Student: The target is RNA polymerase subunit sigma-24 from Actinomycetes: MVDFEIQELGTRLASGDKAALAESYERWGALIHTVALRSLGNAEEAADVTQNTFISAWNSRANFNPEAGPVPAWLVGIARRRIADTYRRTSRQREMAVAEVHEPSTASPVRFEPNPDQVVDQVILADELDQLGDPAGHIMRLAFYEDLTHQQISERLELPLGTVKSHIKRSLSKMRIRLEVTHAAL

The starting design is a 64-residue minibinder: MTRLDRLRIFLRLYIKAAKIAPDDPEYKEALKKALKLFKEADPNEEYADLVEMAEERVKEVDSR

Predicted complex (target, then binder):
Amino acid sequence: MVDFEIQELGTRLASGDKAALAESYERWGALIHTVALRSLGNAEEAADVTQNTFISAWNSRANFNPEAGPVPAWLVGIARRRIADTYRRTSRQREMAVAEVHEPSTASPVRFEPNPDQVVDQVILADELDQLGDPAGHIMRLAFYEDLTHQQISERLELPLGTVKSHIKRSLSKMRIRLEVTHAAL
Amino acid sequence: MTRLDRLRIFLRLYIKAAKIAPDDPEYKEALKKALKLFKEADPNEEYADLVEMAEERVKEVDSR
């Protein structure tokens, strides 16, 4: 029974069923959060990794192979890659904080409380970003999810600042129009 | 997708847009309009945290 439900959920997810994503988040969000928390020792980073794992799973759903393993194993694999990326990004900050203890913080554990509407909304926005193509899509992901300024994006991607600003403005306009047009038929 | 779902996603988009392009009056006005429409569509205040986030973003862009 459980294996059949998990197999069906994986097939629905691979076929682009956003309800399957929400169900996966409800079922395995706590598992992913625990894995991330053990690795990073920071509850806020773990929450970010958890959300980004499910967004990444959505973006790569065409790569999911139910013959290779069940959905939760695939999600853990994605989470491990997201954890490694997070660790590399924050390693300099951790080294510069000399007085900081490297042990995980347990003083105020954040309980994982699933909110599937937030994940589904983020996936809808992520789909819109994918439709922008590169480099616009990449620029917008950095701006939306990593909170980089235009200057920081320009430095990160080695693009002129004016090019970054132009892509952001045009991308916001395209997303506004698509969301208004695509969802106006009620 | 319900009308409430659509308005919620528009509001999230404009919160992010106003953060990215805080000096653009088009997105400043779009955020305010989206917030008004969303509050009218959510009379039971089921998304109070989202409304608070949007209101904070409006204050941020208005102070510029």

How does it sit?

Tutor: All structures and binding effects here are computed, not measured. Residues numbered above 100 are the target's; the rest are the binder's. The binder's first helix lays Ile9, Phe10, Leu13 and Ile20 along a hydrophobic surface that includes Leu125, Phe144, Met175 and Leu179. Salt bridges surround it: Arg8 and Arg12 to Asp121, Lys19 to Asp147, Asp24 to Lys169, and Glu26 to Arg176.

Student: What does Thr2Ile do?

Tutor: Predicted affinity is about the same, so the start remains the working design. In the opening loop, isoleucine rests against Leu186, which threonine only grazed, but this peripheral contact seems to add little.

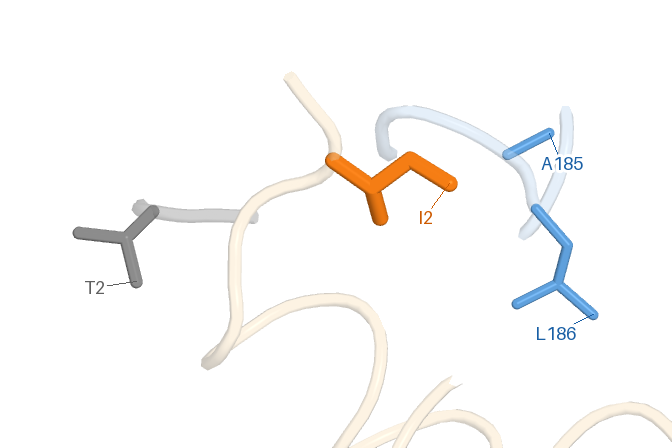
Thr2Ile near target Ala185 and Leu186, with the old binder laid onto the new pose; the old side chain is gray, the new one orange and target residues blue. Here and below, any dashes link polar atoms that lie close in one sampled model; the description keeps to bonds found in a majority of the models.

Student: And Ile9Phe with Lys16Arg?

Tutor: The modelled interaction holds level, and neither is kept. Phenylalanine retains isoleucine's hydrophobic partners and trades Asp121 for Met175. Arginine preserves lysine's hydrogen bond to the Phe144 backbone and adds a salt bridge to Asp147, while Glu26 loses its bridge. Gains and losses may cancel.

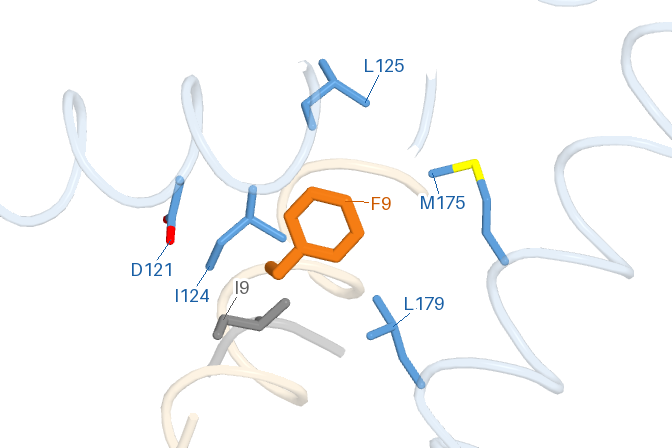
Ile9Phe among target Ile124, Leu125, Met175 and Leu179.

Student: What about Leu13Ile with Glu26Gln?

Tutor: Predicted binding hardly changes, so the working design stays. Isoleucine keeps Leu125 and Met175 but loses Phe144 and Leu179, and neutral glutamine on the second helix gives up the Arg176 salt bridge. The contacts don't explain why this costs so little.

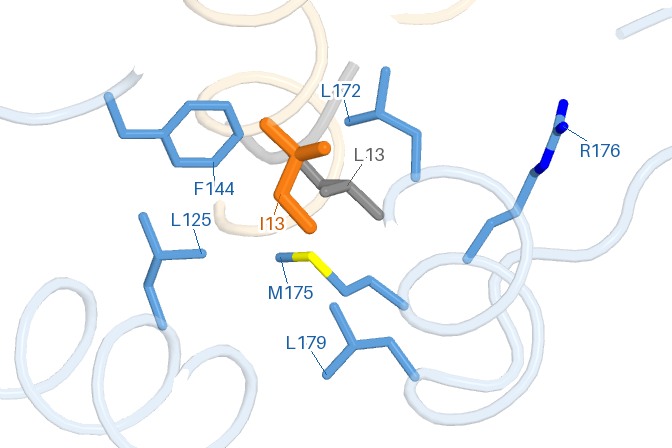
Leu13Ile with target Leu125, Phe144, Met175 and Leu179.

Student: How does Arg8Tyr fare?

Tutor: It is predicted to weaken binding greatly and is dropped. Arginine lay against Asp121 and paired with its charge, which tyrosine cannot do. That is a plausible cause, though the variant cannot be placed reliably.

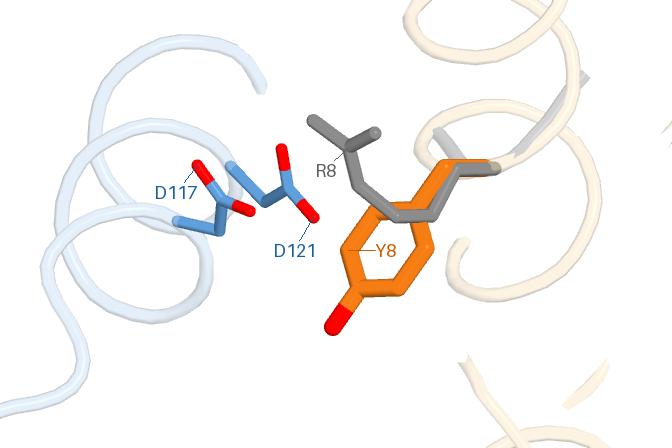
Arg8Tyr near target Asp117 and Asp121, with the variant laid onto the earlier design's pose.

Student: And Arg6Asp with Ala17Leu?

Tutor: Predicted affinity is similar, and neither carries forward. The binder shifts, with position 6 leaving His183 and Leu186 for Leu179. Leu17 touches Leu172, as alanine did. Lys16 gains a salt bridge to Asp147 while Asp24 loses its own, perhaps an even trade.

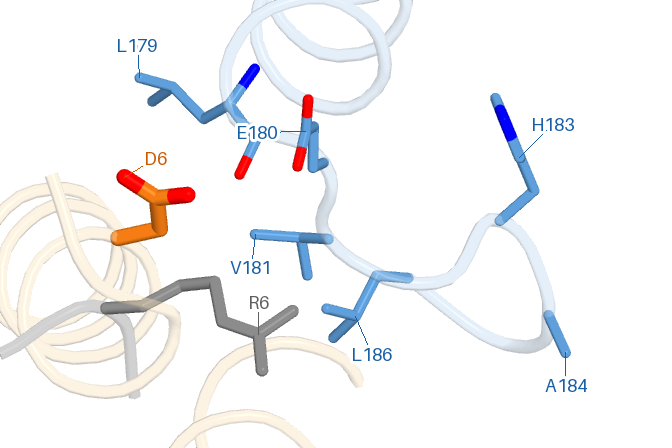
Arg6Asp near target Leu179, His183 and Leu186.

Student: What happens with Ile9His?

Tutor: The modelled interface deteriorates, so Ile9 stays. Histidine's placement is uncertain, but its polar ring probably suits Ile124, Leu125 and Leu179 less well than isoleucine's hydrocarbon does.

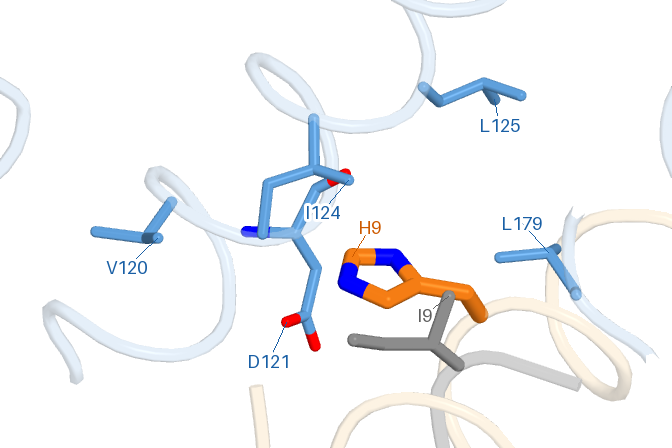
Ile9His among target Asp121, Ile124, Leu125 and Leu179.

Student: And Ile9Trp with Leu13Trp?

Tutor: The pair is predicted to destabilize the complex and is set aside. Both original side chains nestled against Leu125 and Leu179. Two bulky indoles may overcrowd that surface, but no dependable structure emerges, and neither can be blamed individually.

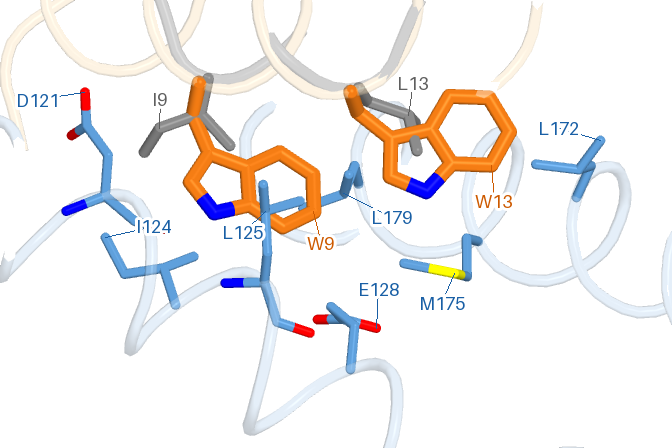
Ile9Trp and Leu13Trp near target Leu125, Met175 and Leu179, with the variant laid onto the earlier design's pose.

Student: What does Met1Leu do?

Tutor: It leaves predicted binding essentially unchanged and is not adopted. Leucine settles against Ile124, which methionine only brushed, while the Glu26 salt bridge disappears. Extra packing at the chain's tip again appears to offer little.

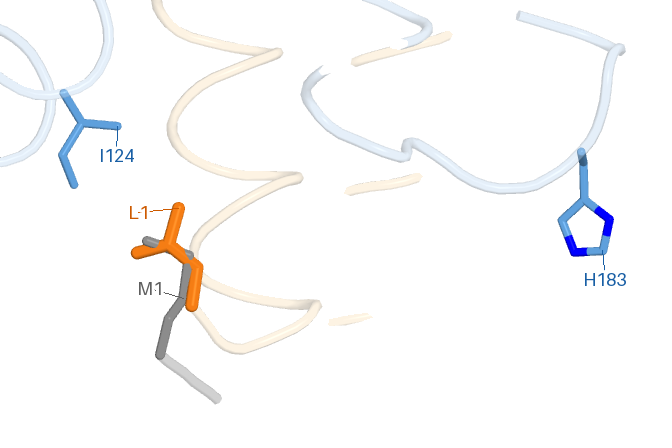
Met1Leu near target Ile124 and His183.

Student: How about Arg6Thr with Arg12Ile?

Tutor: Predicted affinity is lower, so both arginines stay. Threonine lets go of His183 and Leu186, and isoleucine still touches Asp121 but cannot pair with its charge. The binder shifts, giving Met1 new contacts. Since another variant tolerated losing Arg6, the missing Arg12 bridge is the likelier cause, though it is not isolated.

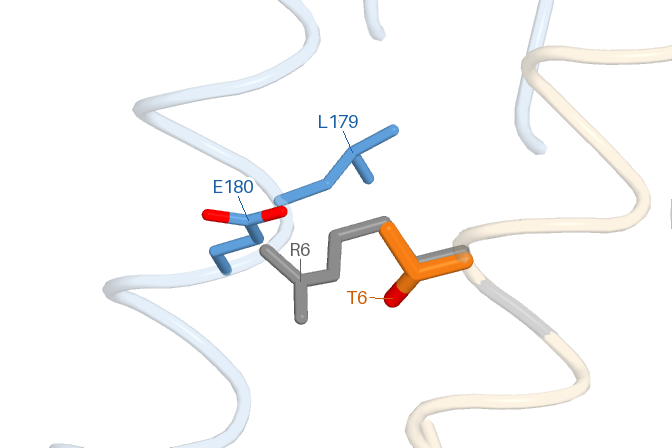
Arg6Thr near target Leu179 and Glu180, with the old binder laid onto the new pose.

Student: And Leu13Phe?

Tutor: It is predicted to strengthen binding greatly, and this variant becomes the working design. Phenylalanine keeps Phe144, Met175 and Leu179, releases Leu125, and reaches Leu172 and Arg176. Its broad, flat ring probably fills this central patch better than leucine or isoleucine, outweighing losses elsewhere, including the Asp24 salt bridge.

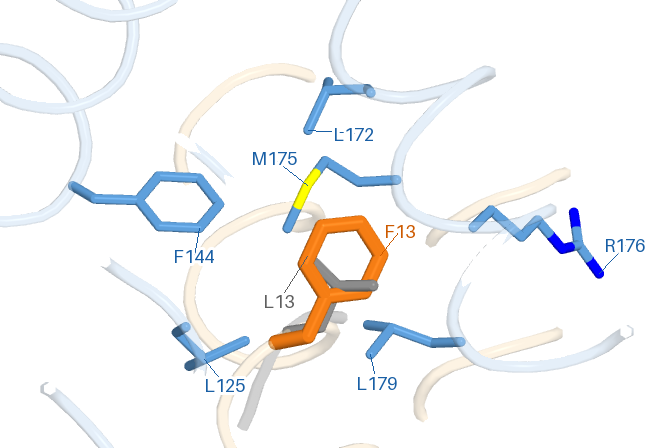
Leu13Phe among target Phe144, Leu172, Met175, Arg176 and Leu179.

Student: What about Arg3Asn with Leu7Gly?

Tutor: The modelled interaction is about as strong, and neither is kept. Arg3 only skimmed Ala185, and Leu7 had no lasting partner. Neither replacement engages the target, so there seems little to gain or lose.

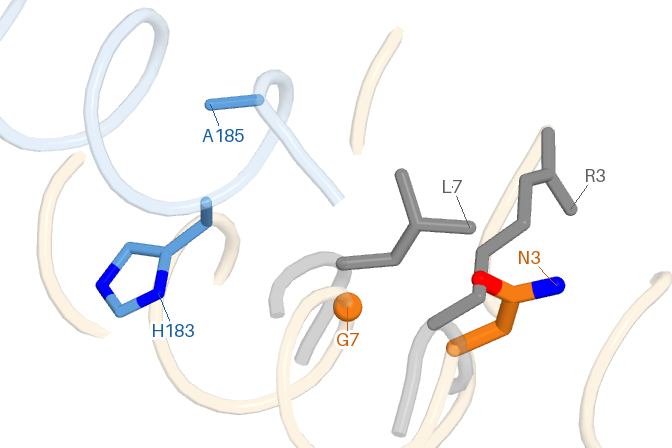
Arg3Asn and Leu7Gly with target His183 and Ala185.

Student: How does Tyr14Ile fare?

Tutor: Predicted affinity barely moves, and Tyr14 stays. In the working design, tyrosine hydrogen-bonds to Arg176 and Glu180, whereas isoleucine makes no persistent contact. New contacts from Arg6 to Thr182 and Phe10 to Arg176 may compensate.

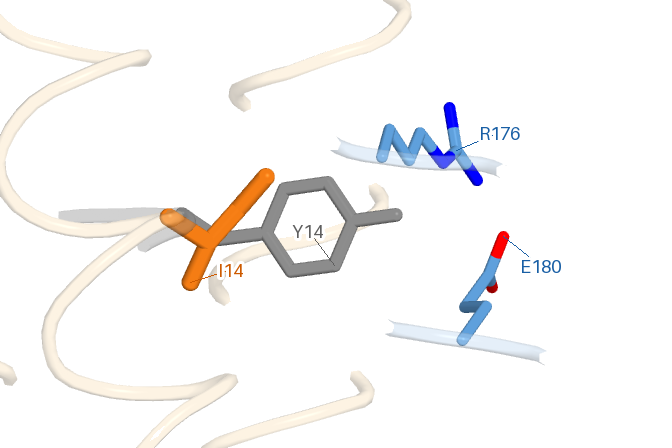
Tyr14Ile near target Arg176 and Glu180.

Student: And Tyr14Trp with Lys19Ile?

Tutor: The modelled interaction gets much weaker, so both are dropped. Tryptophan leans on Arg176 without tyrosine's hydrogen bonds, isoleucine forfeits the Asp147 salt bridge, and Phe13 loses touch with Arg176. Tyr14Ile shed those hydrogen bonds harmlessly, which points to the lost charge, tryptophan's bulk, or both.

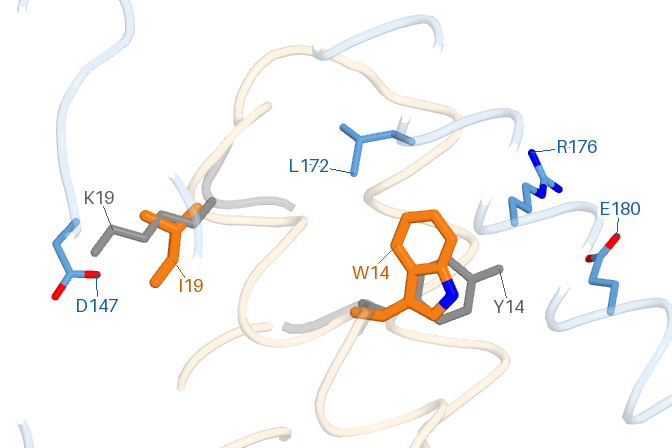
Tyr14Trp and Lys19Ile with target Asp147, Leu172, Arg176 and Glu180.

Student: What does Glu26Phe do?

Tutor: Predicted binding is much the same, so Glu26 remains. The ring still lies against Arg176, but the salt bridge goes, as does Tyr14's hydrogen bond to that arginine. Aromatic packing may substitute, or the bridge may simply matter little.

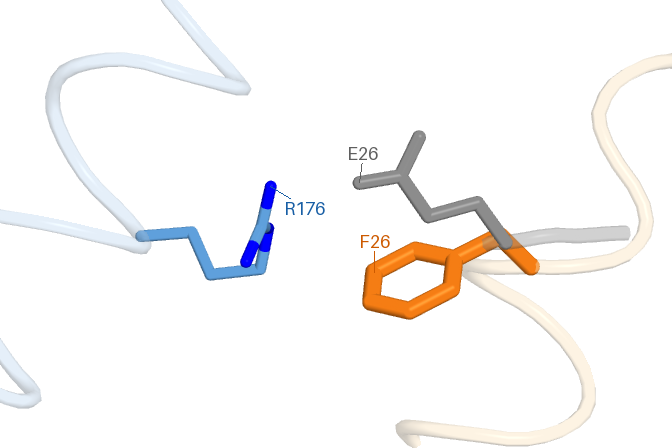
Glu26Phe beside target Arg176.

Student: How about Phe13Tyr with Tyr27Leu?

Tutor: Together they are predicted to weaken binding, and neither is kept. Tyr13 hydrogen-bonds to the Leu172 backbone and touches Leu125, but no longer packs against Leu172 or Arg176. Leu27 loses tyrosine's hydrogen bond to the Ser173 backbone and scarcely reaches Leu172. Either a hydroxyl in the hydrophobic patch or reduced support from the second helix could be responsible.

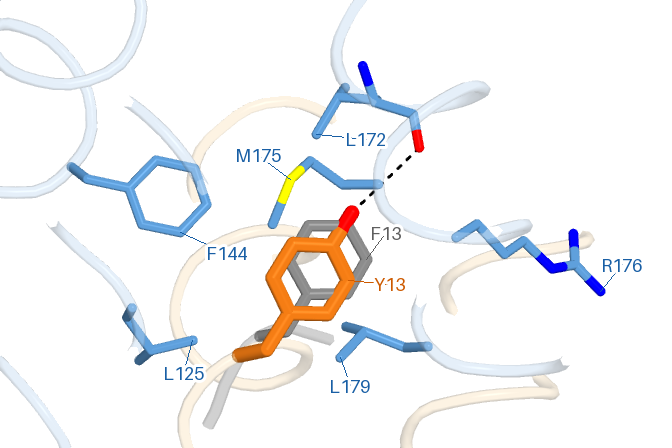
Phe13Tyr among target Leu125, Phe144, Leu172, Met175 and Leu179.

Student: And Phe10Gln with Ala21Met?

Tutor: The modelled interface improves, and both join the working design. Glutamine keeps phenylalanine's contact with Leu179, hydrogen-bonds to its backbone and also lies against Glu180. In the loop, alanine only grazed Leu172, and methionine just brushes His150, Ile168 and Leu172. An amide may suit this partly polar edge, but neither mutation can be credited alone.

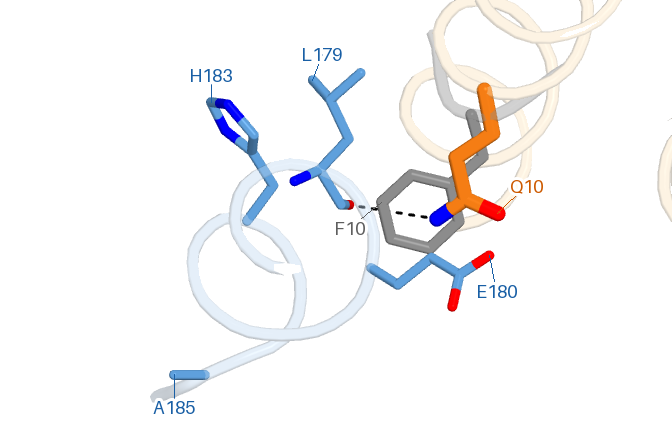
Phe10Gln near target Leu179, Glu180, His183 and Ala185.

Student: Which design comes out best overall?

Tutor: The one carrying Phe10Gln, Leu13Phe and Ala21Met, with a confidently modelled interface and far higher predicted affinity than the start: MTRLDRLRIQLRFYIKAAKIMPDDPEYKEALKKALKLFKEADPNEEYADLVEMAEERVKEVDSR

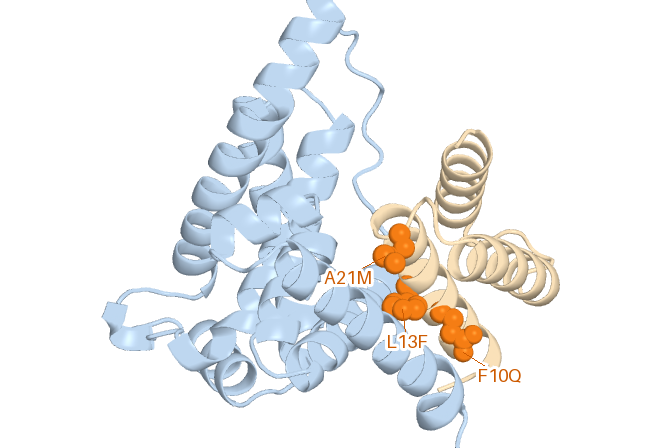
The whole final complex, with the target pale blue, the binder pale orange, and the Phe10Gln, Leu13Phe and Ala21Met side chains as orange spheres.

Student: What does this target want from a binder?

Tutor: The predictions favor a helix with a hydrophobic center and positively charged flanks. They prefer phenylalanine at 13, against Phe144, Leu172, Met175 and Leu179, and a nonpolar side chain such as isoleucine at 9, against Ile124 and Leu125. Ile20 extends that packing. Arginines at 8 and 12 suit Asp121, lysines at 16 and 19 suit Asp147, and Gln10 and Met21 are favored as a pair.

They disfavor histidine at 9, paired tryptophans at 9 and 13, and Tyr13 combined with Leu27. Variants that remove the charge at 8, 12 or 19 also have lower predicted affinity, though only position 8 is changed alone.